Q: An asparagine in a loop of the target, a Cupin type-2 domain-containing protein, is ringed by side chains from a 90-residue minibinder.

The target is: MYTLSENCPRKDVCVQNGKGLIHIKDLTDKEGLYGHGRMFAHVTVDPGCSIGYHNHEHETEFYYIIKGEAVFNDDGKEVIVHAGDICATGYGHYHGLENRTEEPVELIALIVME

The starting binder is: MSEALKEAVKAILFEEQAGINEVVQDLREAGEGSKEEIAAVSRQKAGEAVQAAIQQVRENFPDLPEAEFQEVVQFLFQEGEEFLDNQSAL

Here is the predicted structure of the unmutated complex.
């Protein structure tokens, strides 16, 4: 089974009360995750945009950076992440991600549910 | 309603929603409020943003036929609910 990129569902939305609109391309639906996750997506964060600072409960979220440079907020501590870096935020922890550069940031997001 | 009108009223609502994001981010960064309390603040302010957007539509489009205005109101309420739903996407 396969899905061509042009047929992947897309939305441009404000996420977690961040800045601007975040571009989300779903790589699977929730049935494809068999009830063990709620997101597997390619995410684009344009210059000046952000995924707002927030926490997770009963789930873990991963951001795998595939392009660009982002500021990752890890429980209030800012870290610069680049292509190839992995961010993981588990139960009870906070995170956010901001693009402070002039180029798009692209990442793969995966949410695994307890 | 026309696509041009949809885009105009979405832009009005988006501007009203920007203030909500700032309030919620300030609360989260300060460690203030439970997840439930922040969700309640978000819902209250999202309702206020929709009402403010409706007022702006009356002011910016005073000649809009009443039937079309009611379509705009329903559209703004739907967009307001989608705003809340999308916050937890990531």
């Amino acid at each position: 089974m396969y899905t061509l990129s042009e047929n992947c569902p897309r939305k441009d939305v404000c996420v977690q009360n961040g800045k601007g609109l975040i571009h989300i391309k779903d790589l699977t639906d929730k049935e494809g995750l068999y009830g063990h996750g709620r997101m597997f997506a390619h995410v684009t964060v344009d210059p000046g945009c952000s995924i707002g600072y927030h926490n997770h409960e009963h789930e873990t979220e991963f951001y795998y950076i595939i392009k660009g440079e982002a500021v990752f907020n890890d429980d209030g501590k800012e870290v610069i992440v680049h292509a190839g870096d992995i961010c993981a935020t588990g139960y009870g922890h906070y995170h956010g991600l901001e693009n402070r550069t002039e180029e798009p940031v692209e990442l793969i997001a995966l949410i695994v549910m307890e | 309603m026309s696509e041009a009108l949809k885009e105009a009223v979405k832009a009005i609502l988006f501007e009203e929603q920007a203030g909500i994001n700032e309030v919620v981010q300030d609360l989260r960064e300060a460690g203030e409020g439970s997840k439930e309390e922040i969700a309640a603040v978000s819902r209250q302010k999202a309702g206020e943003a929709v009402q403010a957007a409706i007022q702006q539509v009356r002011e910016n489009f005073p000649d809009l036929p009443e039937a079309e205005f009611q379509e705009v109101v329903q559209f703004l309420f739907q967009e307001g609910e989608e705003f809340l739903d999308n916050q937890s996407a990531l």

How do they meet?

A: The structures and binding changes alike come from computation, not measurement. That asparagine, target N17, hydrogen-bonds with binder N21 and R28 in helix 1 and Q87 in helix 3. The binder's tail ends in L90, which lies among target V15, I24, M39, V43 and I51.

Q: How does V24→Q in helix 1 rank against the starting binder?

A: Binder V24 rests against target N17. The variant is predicted to bind far more weakly and has no reliable pose. A longer, polar side chain may crowd the hydrogen bonds around N17.

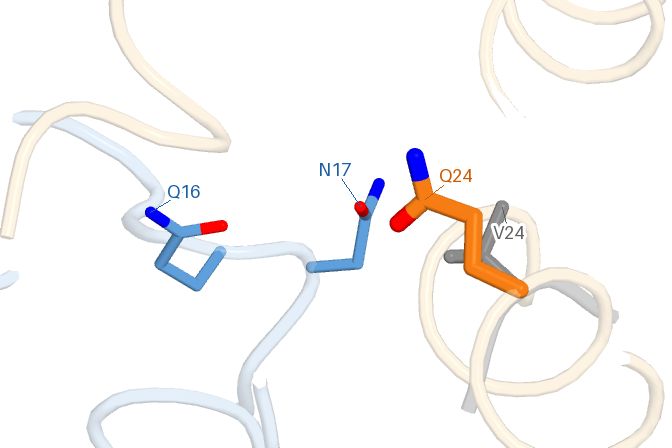
V24→Q is overlaid on the earlier pose near target Q16 and N17, with the old side chain gray, the new one orange and target residues blue. These views use one predicted model apiece and draw its polar contacts as dashes; only those that persist from model to model count as bonds in the text.

Q: Is R28→S + E29→V + L90→T predicted to bind more tightly or more loosely?

A: Binder R28 hydrogen-bonds to target Q16, N17 and the Y53 backbone, E29 grazes Y53, and L90 occupies the hydrophobic pocket. Predicted binding is much looser. No dependable pose emerges; shortening both R28 and L90 plausibly removes two anchors, though their effects cannot be separated.

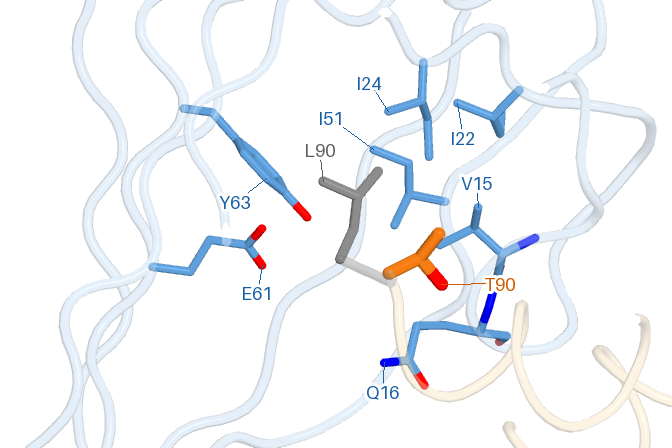
L90→T is overlaid on the earlier pose near target V15, I24 and I51.

Q: What is the expected outcome of R28→K + A39→K?

A: Besides its hydrogen bonds, binder R28 lies against target Y53 and H54; A39, in helix 2, has no lasting contact. Binding is predicted to be impaired, and the new contacts are uncertain. Lysine keeps the charge but lacks arginine's flat, multi-donor head, which may matter, although K39 could also contribute.

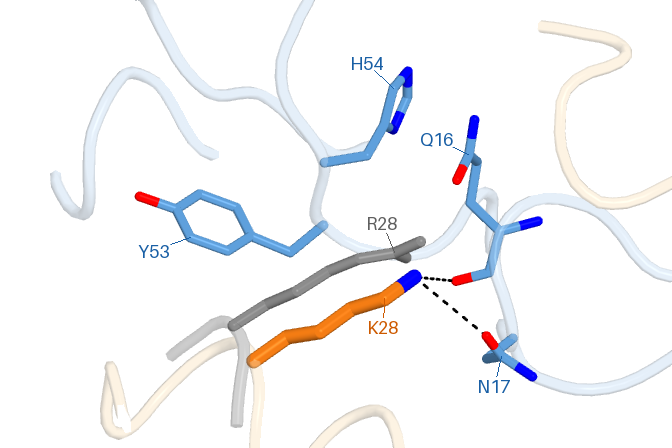
R28→K appears with target Q16, N17, Y53 and H54.

Q: Is L90→G better, worse or a tie?

A: Binder L90 fills the pocket while its backbone hydrogen-bonds to target Q16 and H54. The prediction is far worse, with no trustworthy placement. Glycine has no side chain to bury, so this single mutation suggests that filling the pocket matters greatly.

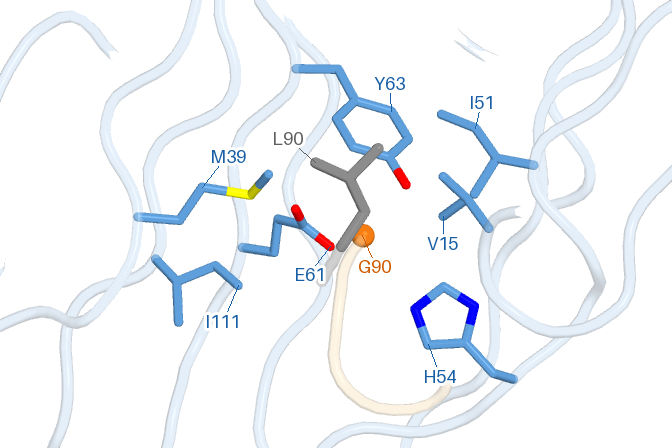
L90→G appears with target V15, M39, I51 and H54.

Q: Is the target expected to be bound less tightly after Q25→M + R28→M?

A: Binder Q25 and R28 both hydrogen-bond to the backbone of target Q16 and Y53. Yes, much less tightly in the model, and the pose is unresolved. Methionine offers length but cannot donate those bonds, a likely cost for the pair.

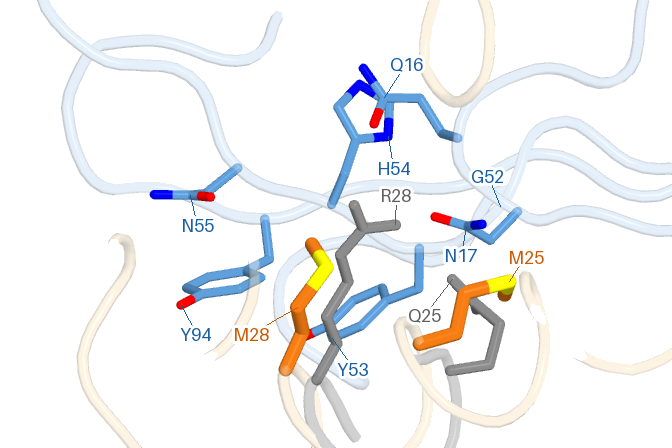
Q25→M + R28→M is overlaid on the earlier pose near target Q16, N17, Y53 and H54.

Q: Is E29→K predicted to make a stronger or weaker binder?

A: Binder E29, in helix 1, only brushes target Y53. The candidate is predicted to be stronger and becomes the running best. K29 settles against Y53, although binder K35 loses its hydrogen bonds to target N55. Lysine's long chain and positive tip may suit the aromatic ring better than a carboxylate does.

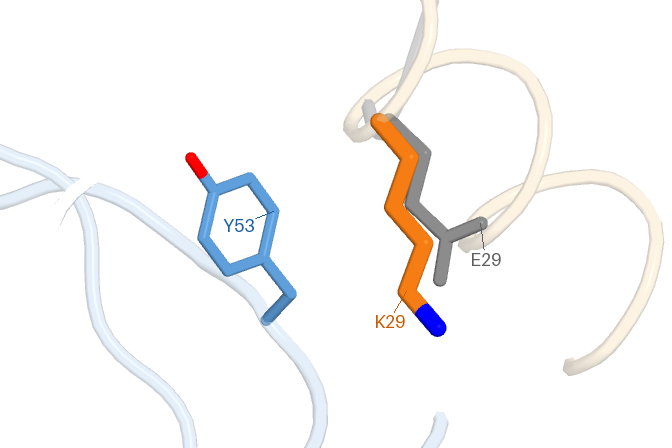
E29→K appears beside target Y53.

Q: Which has the stronger computed binding, K29→V or the running best?

A: Binder K29 lies against target Y53. The running best is predicted to be stronger, so lysine stays. Valine also contacts Y53, suggesting that reach or positive charge adds something beyond simple contact.

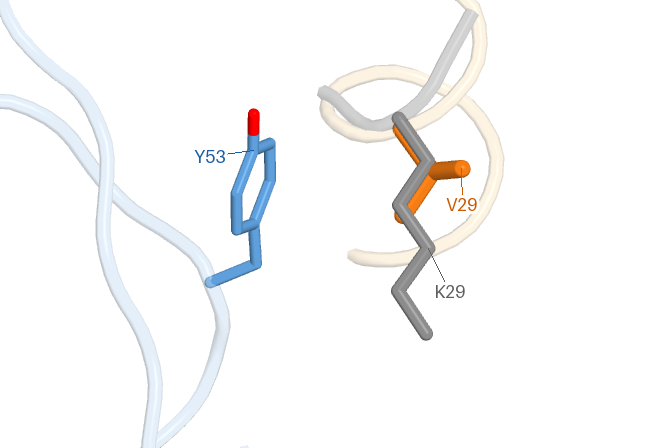
K29→V appears beside target Y53.

Q: Does F14→W + Q25→S tighten or loosen predicted binding?

A: Binder F14, in helix 1, touches target G20 and L21, while Q25 bridges the backbones of target Q16 and Y53. Modelled binding loosens greatly, leaving no clear pose. Serine is probably too short for that bridge, but this pair isolates neither mutation.

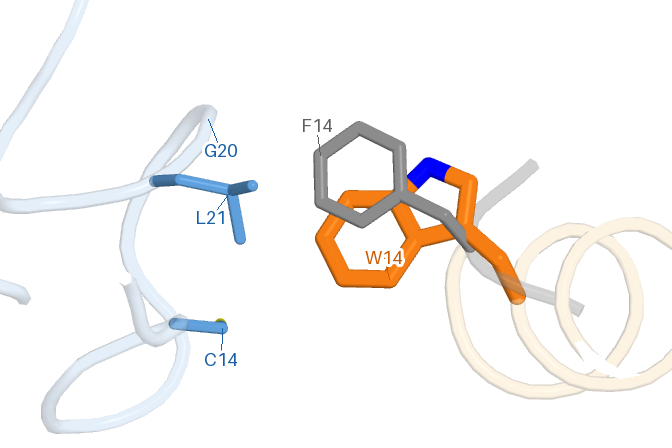
F14→W appears with target C14, G20 and L21.

Q: What is expected from N21→Q + S42→H + L90→Y?

A: Binder N21 hydrogen-bonds to target N17 and the G18 backbone, S42 in helix 2 skims N17, and L90 sits in the pocket. Binding is expected to be severely impaired. The geometry is uncertain: tyrosine may overfill the pocket, or the other enlarged side chains may crowd N17.

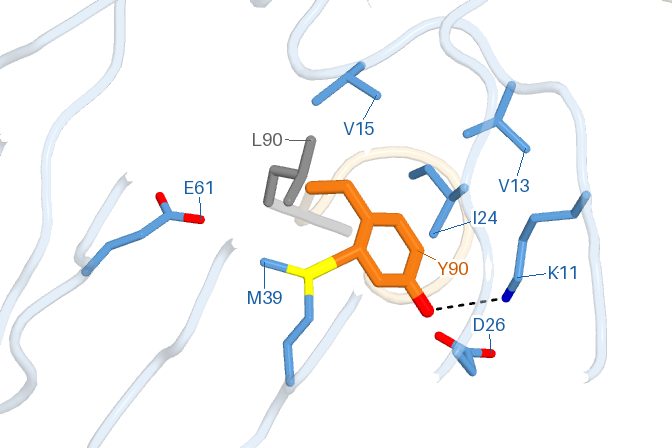
L90→Y appears with target V13, V15, I24 and M39.

Q: Better, worse or a tie for A18→Q + A89→L?

A: Binder A18, in helix 1, has no stable contact; A89, in the tail, grazes target K11, I24, R38, M39 and I111. Better, by prediction, and both mutations carry forward. L89 nestles against I24, Q18 makes no steady contact, and binder Q87 loses a hydrogen bond to target N17. Added hydrophobic contact is a plausible reason, though Q18 may help indirectly.

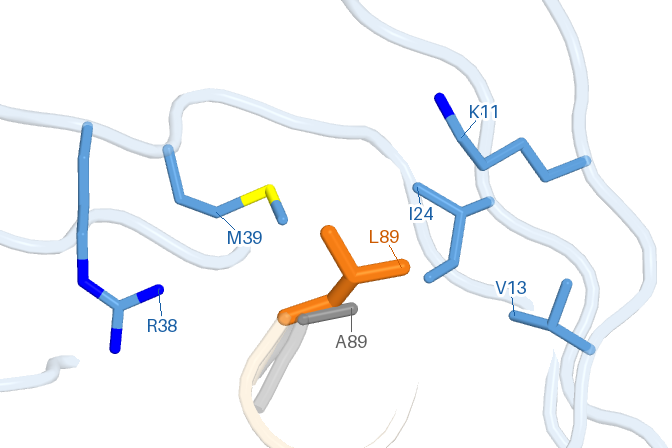
A89→L appears with target K11, I24, R38 and M39.

Q: Is the target expected to be held less tightly after L90→T alone?

A: Binder L90 contacts target V15, I24, M39, V43 and I51. Yes, predicted binding is weaker. T90 keeps the backbone hydrogen bonds and still touches V15 and M39, but loses I24, V43 and I51. The shorter, more polar side chain seems to underfill the pocket.

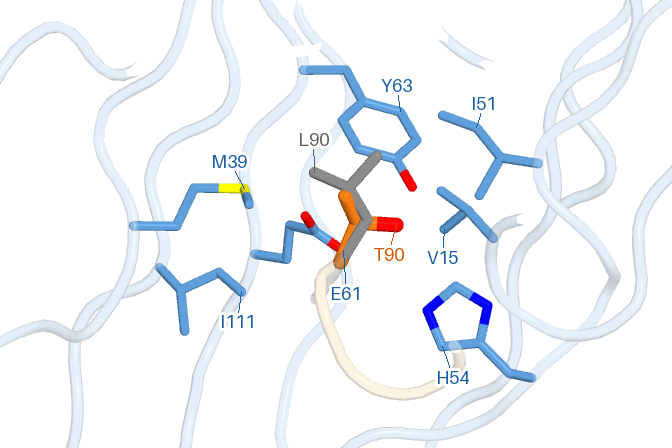
L90→T appears with target V15, M39, I51 and H54.

Q: Do the predictions call F14→W + L89→R stronger or weaker?

A: Binder F14 rests on target G20 and L21, and L89 on target I24. Stronger, as modelled, so this is the new running best. W14 extends its contact to target C14. R89 keeps I24 and forms a salt bridge with target D26, despite sitting near the positive target K11. The broader ring, the salt bridge or both could explain the gain.

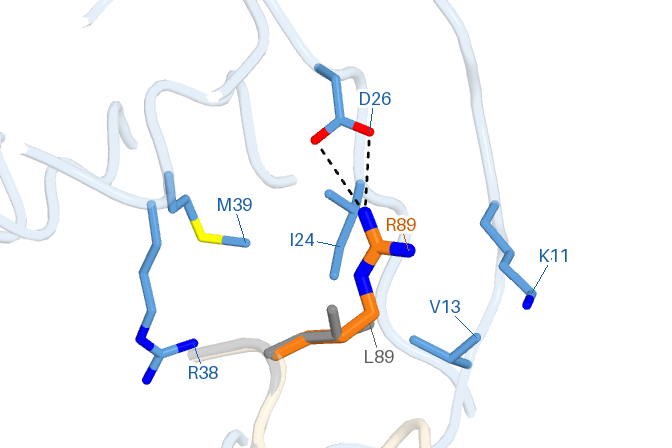
L89→R appears with target K11, I24 and D26.

Q: Where does W14→Q + R89→T rank against the running best?

A: Binder W14 covers target C14, G20 and L21, and R89 engages target I24 and D26. The running best is predicted to bind far more strongly. Q14 has no persistent contact, and T89 offers only a backbone hydrogen bond to target R38. Binder R28 and Q87 gain bonds to target N17 but lose others, and binder F83 leaves C14. Lost packing at both mutated positions may unsettle the surrounding interface.

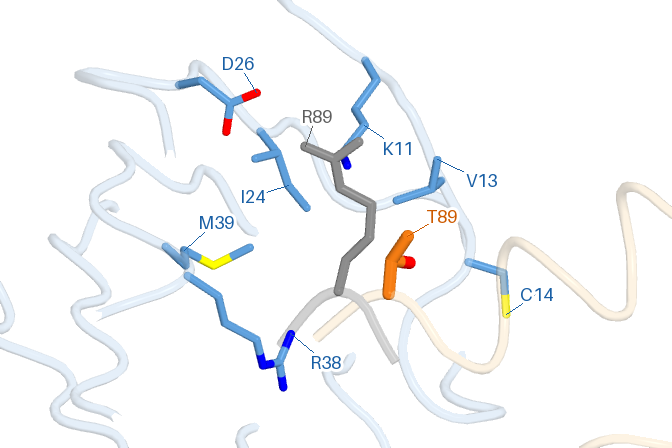
R89→T appears with target K11, I24, D26 and R38.

Q: Is modelled binding tighter or looser with Q25→R + Q44→E?

A: Binder Q25 fits against target N17, G52 and Y53 while making its backbone bridge; Q44, in helix 2, has no regular contact. Much looser, the model predicts. R25 trades the bridge for a bond to the N17 backbone, binder N21 loses its bond to target G18, and binder K29 leaves Y53. Arginine probably fits this space poorly, although an effect of E44 remains possible.

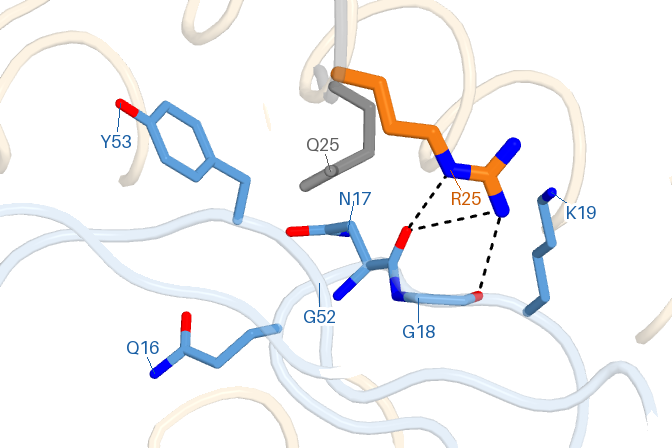
Q25→R appears with target Q16, N17, G52 and Y53.

Q: What outcome is expected for I20→V + F83→Y + R89→L?

A: Binder I20, in helix 1, skims target N17; F83, in helix 3, leans on target C14; and R89 pairs with target D26. Binding is expected to improve, and all three mutations carry forward. Y83 keeps C14 and adds a hydrogen bond to N17, as binder R28 regains one. V20 remains marginal. L89 keeps target I24, shedding both the salt bridge and the like charge near target K11. The new hydroxyl or reduced repulsion may help, but neither is isolated.

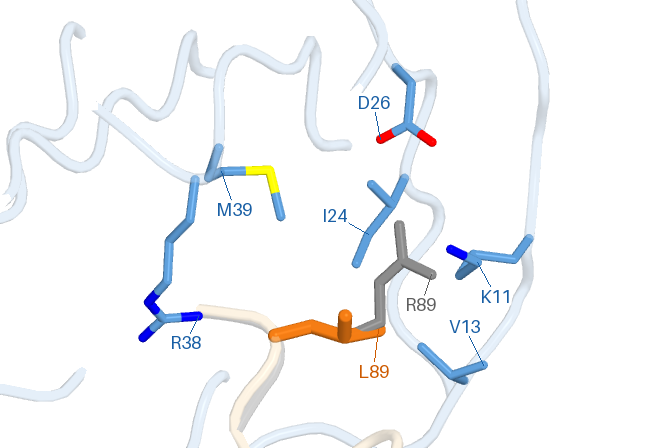
R89→L appears with target K11, I24 and D26.

Q: Does S88→Y + L89→Y count as better, worse or a tie?

A: Binder S88 hydrogen-bonds through its backbone to target R38, and L89 touches target I24. The computed outcome is worse. Y88 keeps the backbone bond, while Y89 contacts target K11, I24 and M39 and hydrogen-bonds to D26. These added contacts do not explain the decline.

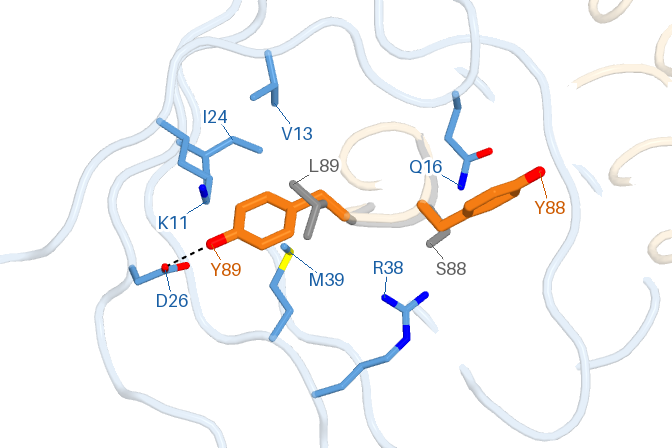
S88→Y + L89→Y appears with target K11, I24, D26, R38 and M39.

Q: Which design is best overall?

A: The one carrying F14→W + A18→Q + I20→V + E29→K + F83→Y + A89→L, predicted to bind far better than the start, with a confidently modelled interface.

Its sequence is: MSEALKEAVKAILWEEQQGVNEVVQDLRKAGEGSKEEIAAVSRQKAGEAVQAAIQQVRENFPDLPEAEFQEVVQFLFQEGEEYLDNQSLL

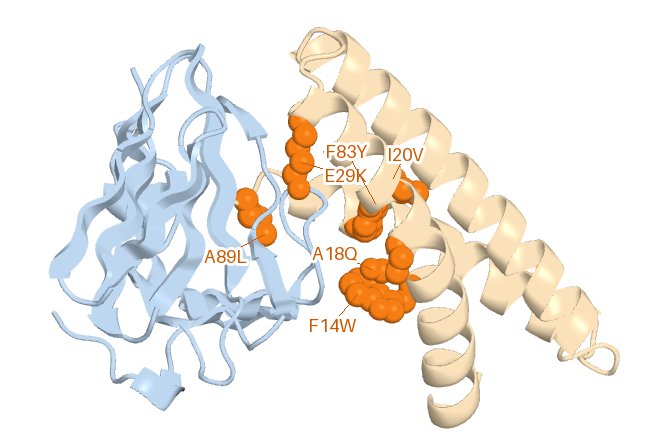
The final complex shows the target in pale blue, the binder in pale orange and side chains that differ from the start as orange spheres.

Q: What does this target want from a binder?

A: The predictions favor a hydrophobic anchor beside a close-fitting polar network. Binder L90 fills the pocket, while N21, Q25, R28, Y83 and Q87 hydrogen-bond to the target loops around N17 and Y53, often to backbone atoms. Compact V24 suits the space beside target N17, and long, positive K29 suits target Y53. A broad aromatic at binder position 14 and leucine at 89 also feature, though their support comes from combined mutations.

The predictions disfavor shrinking binder L90, putting glutamine at 24, or having glutamate or valine at 29. Combinations that replace Q25 or R28, or bring tyrosine into the tail, also rank lower, so added contacts alone are no guarantee of better predicted binding.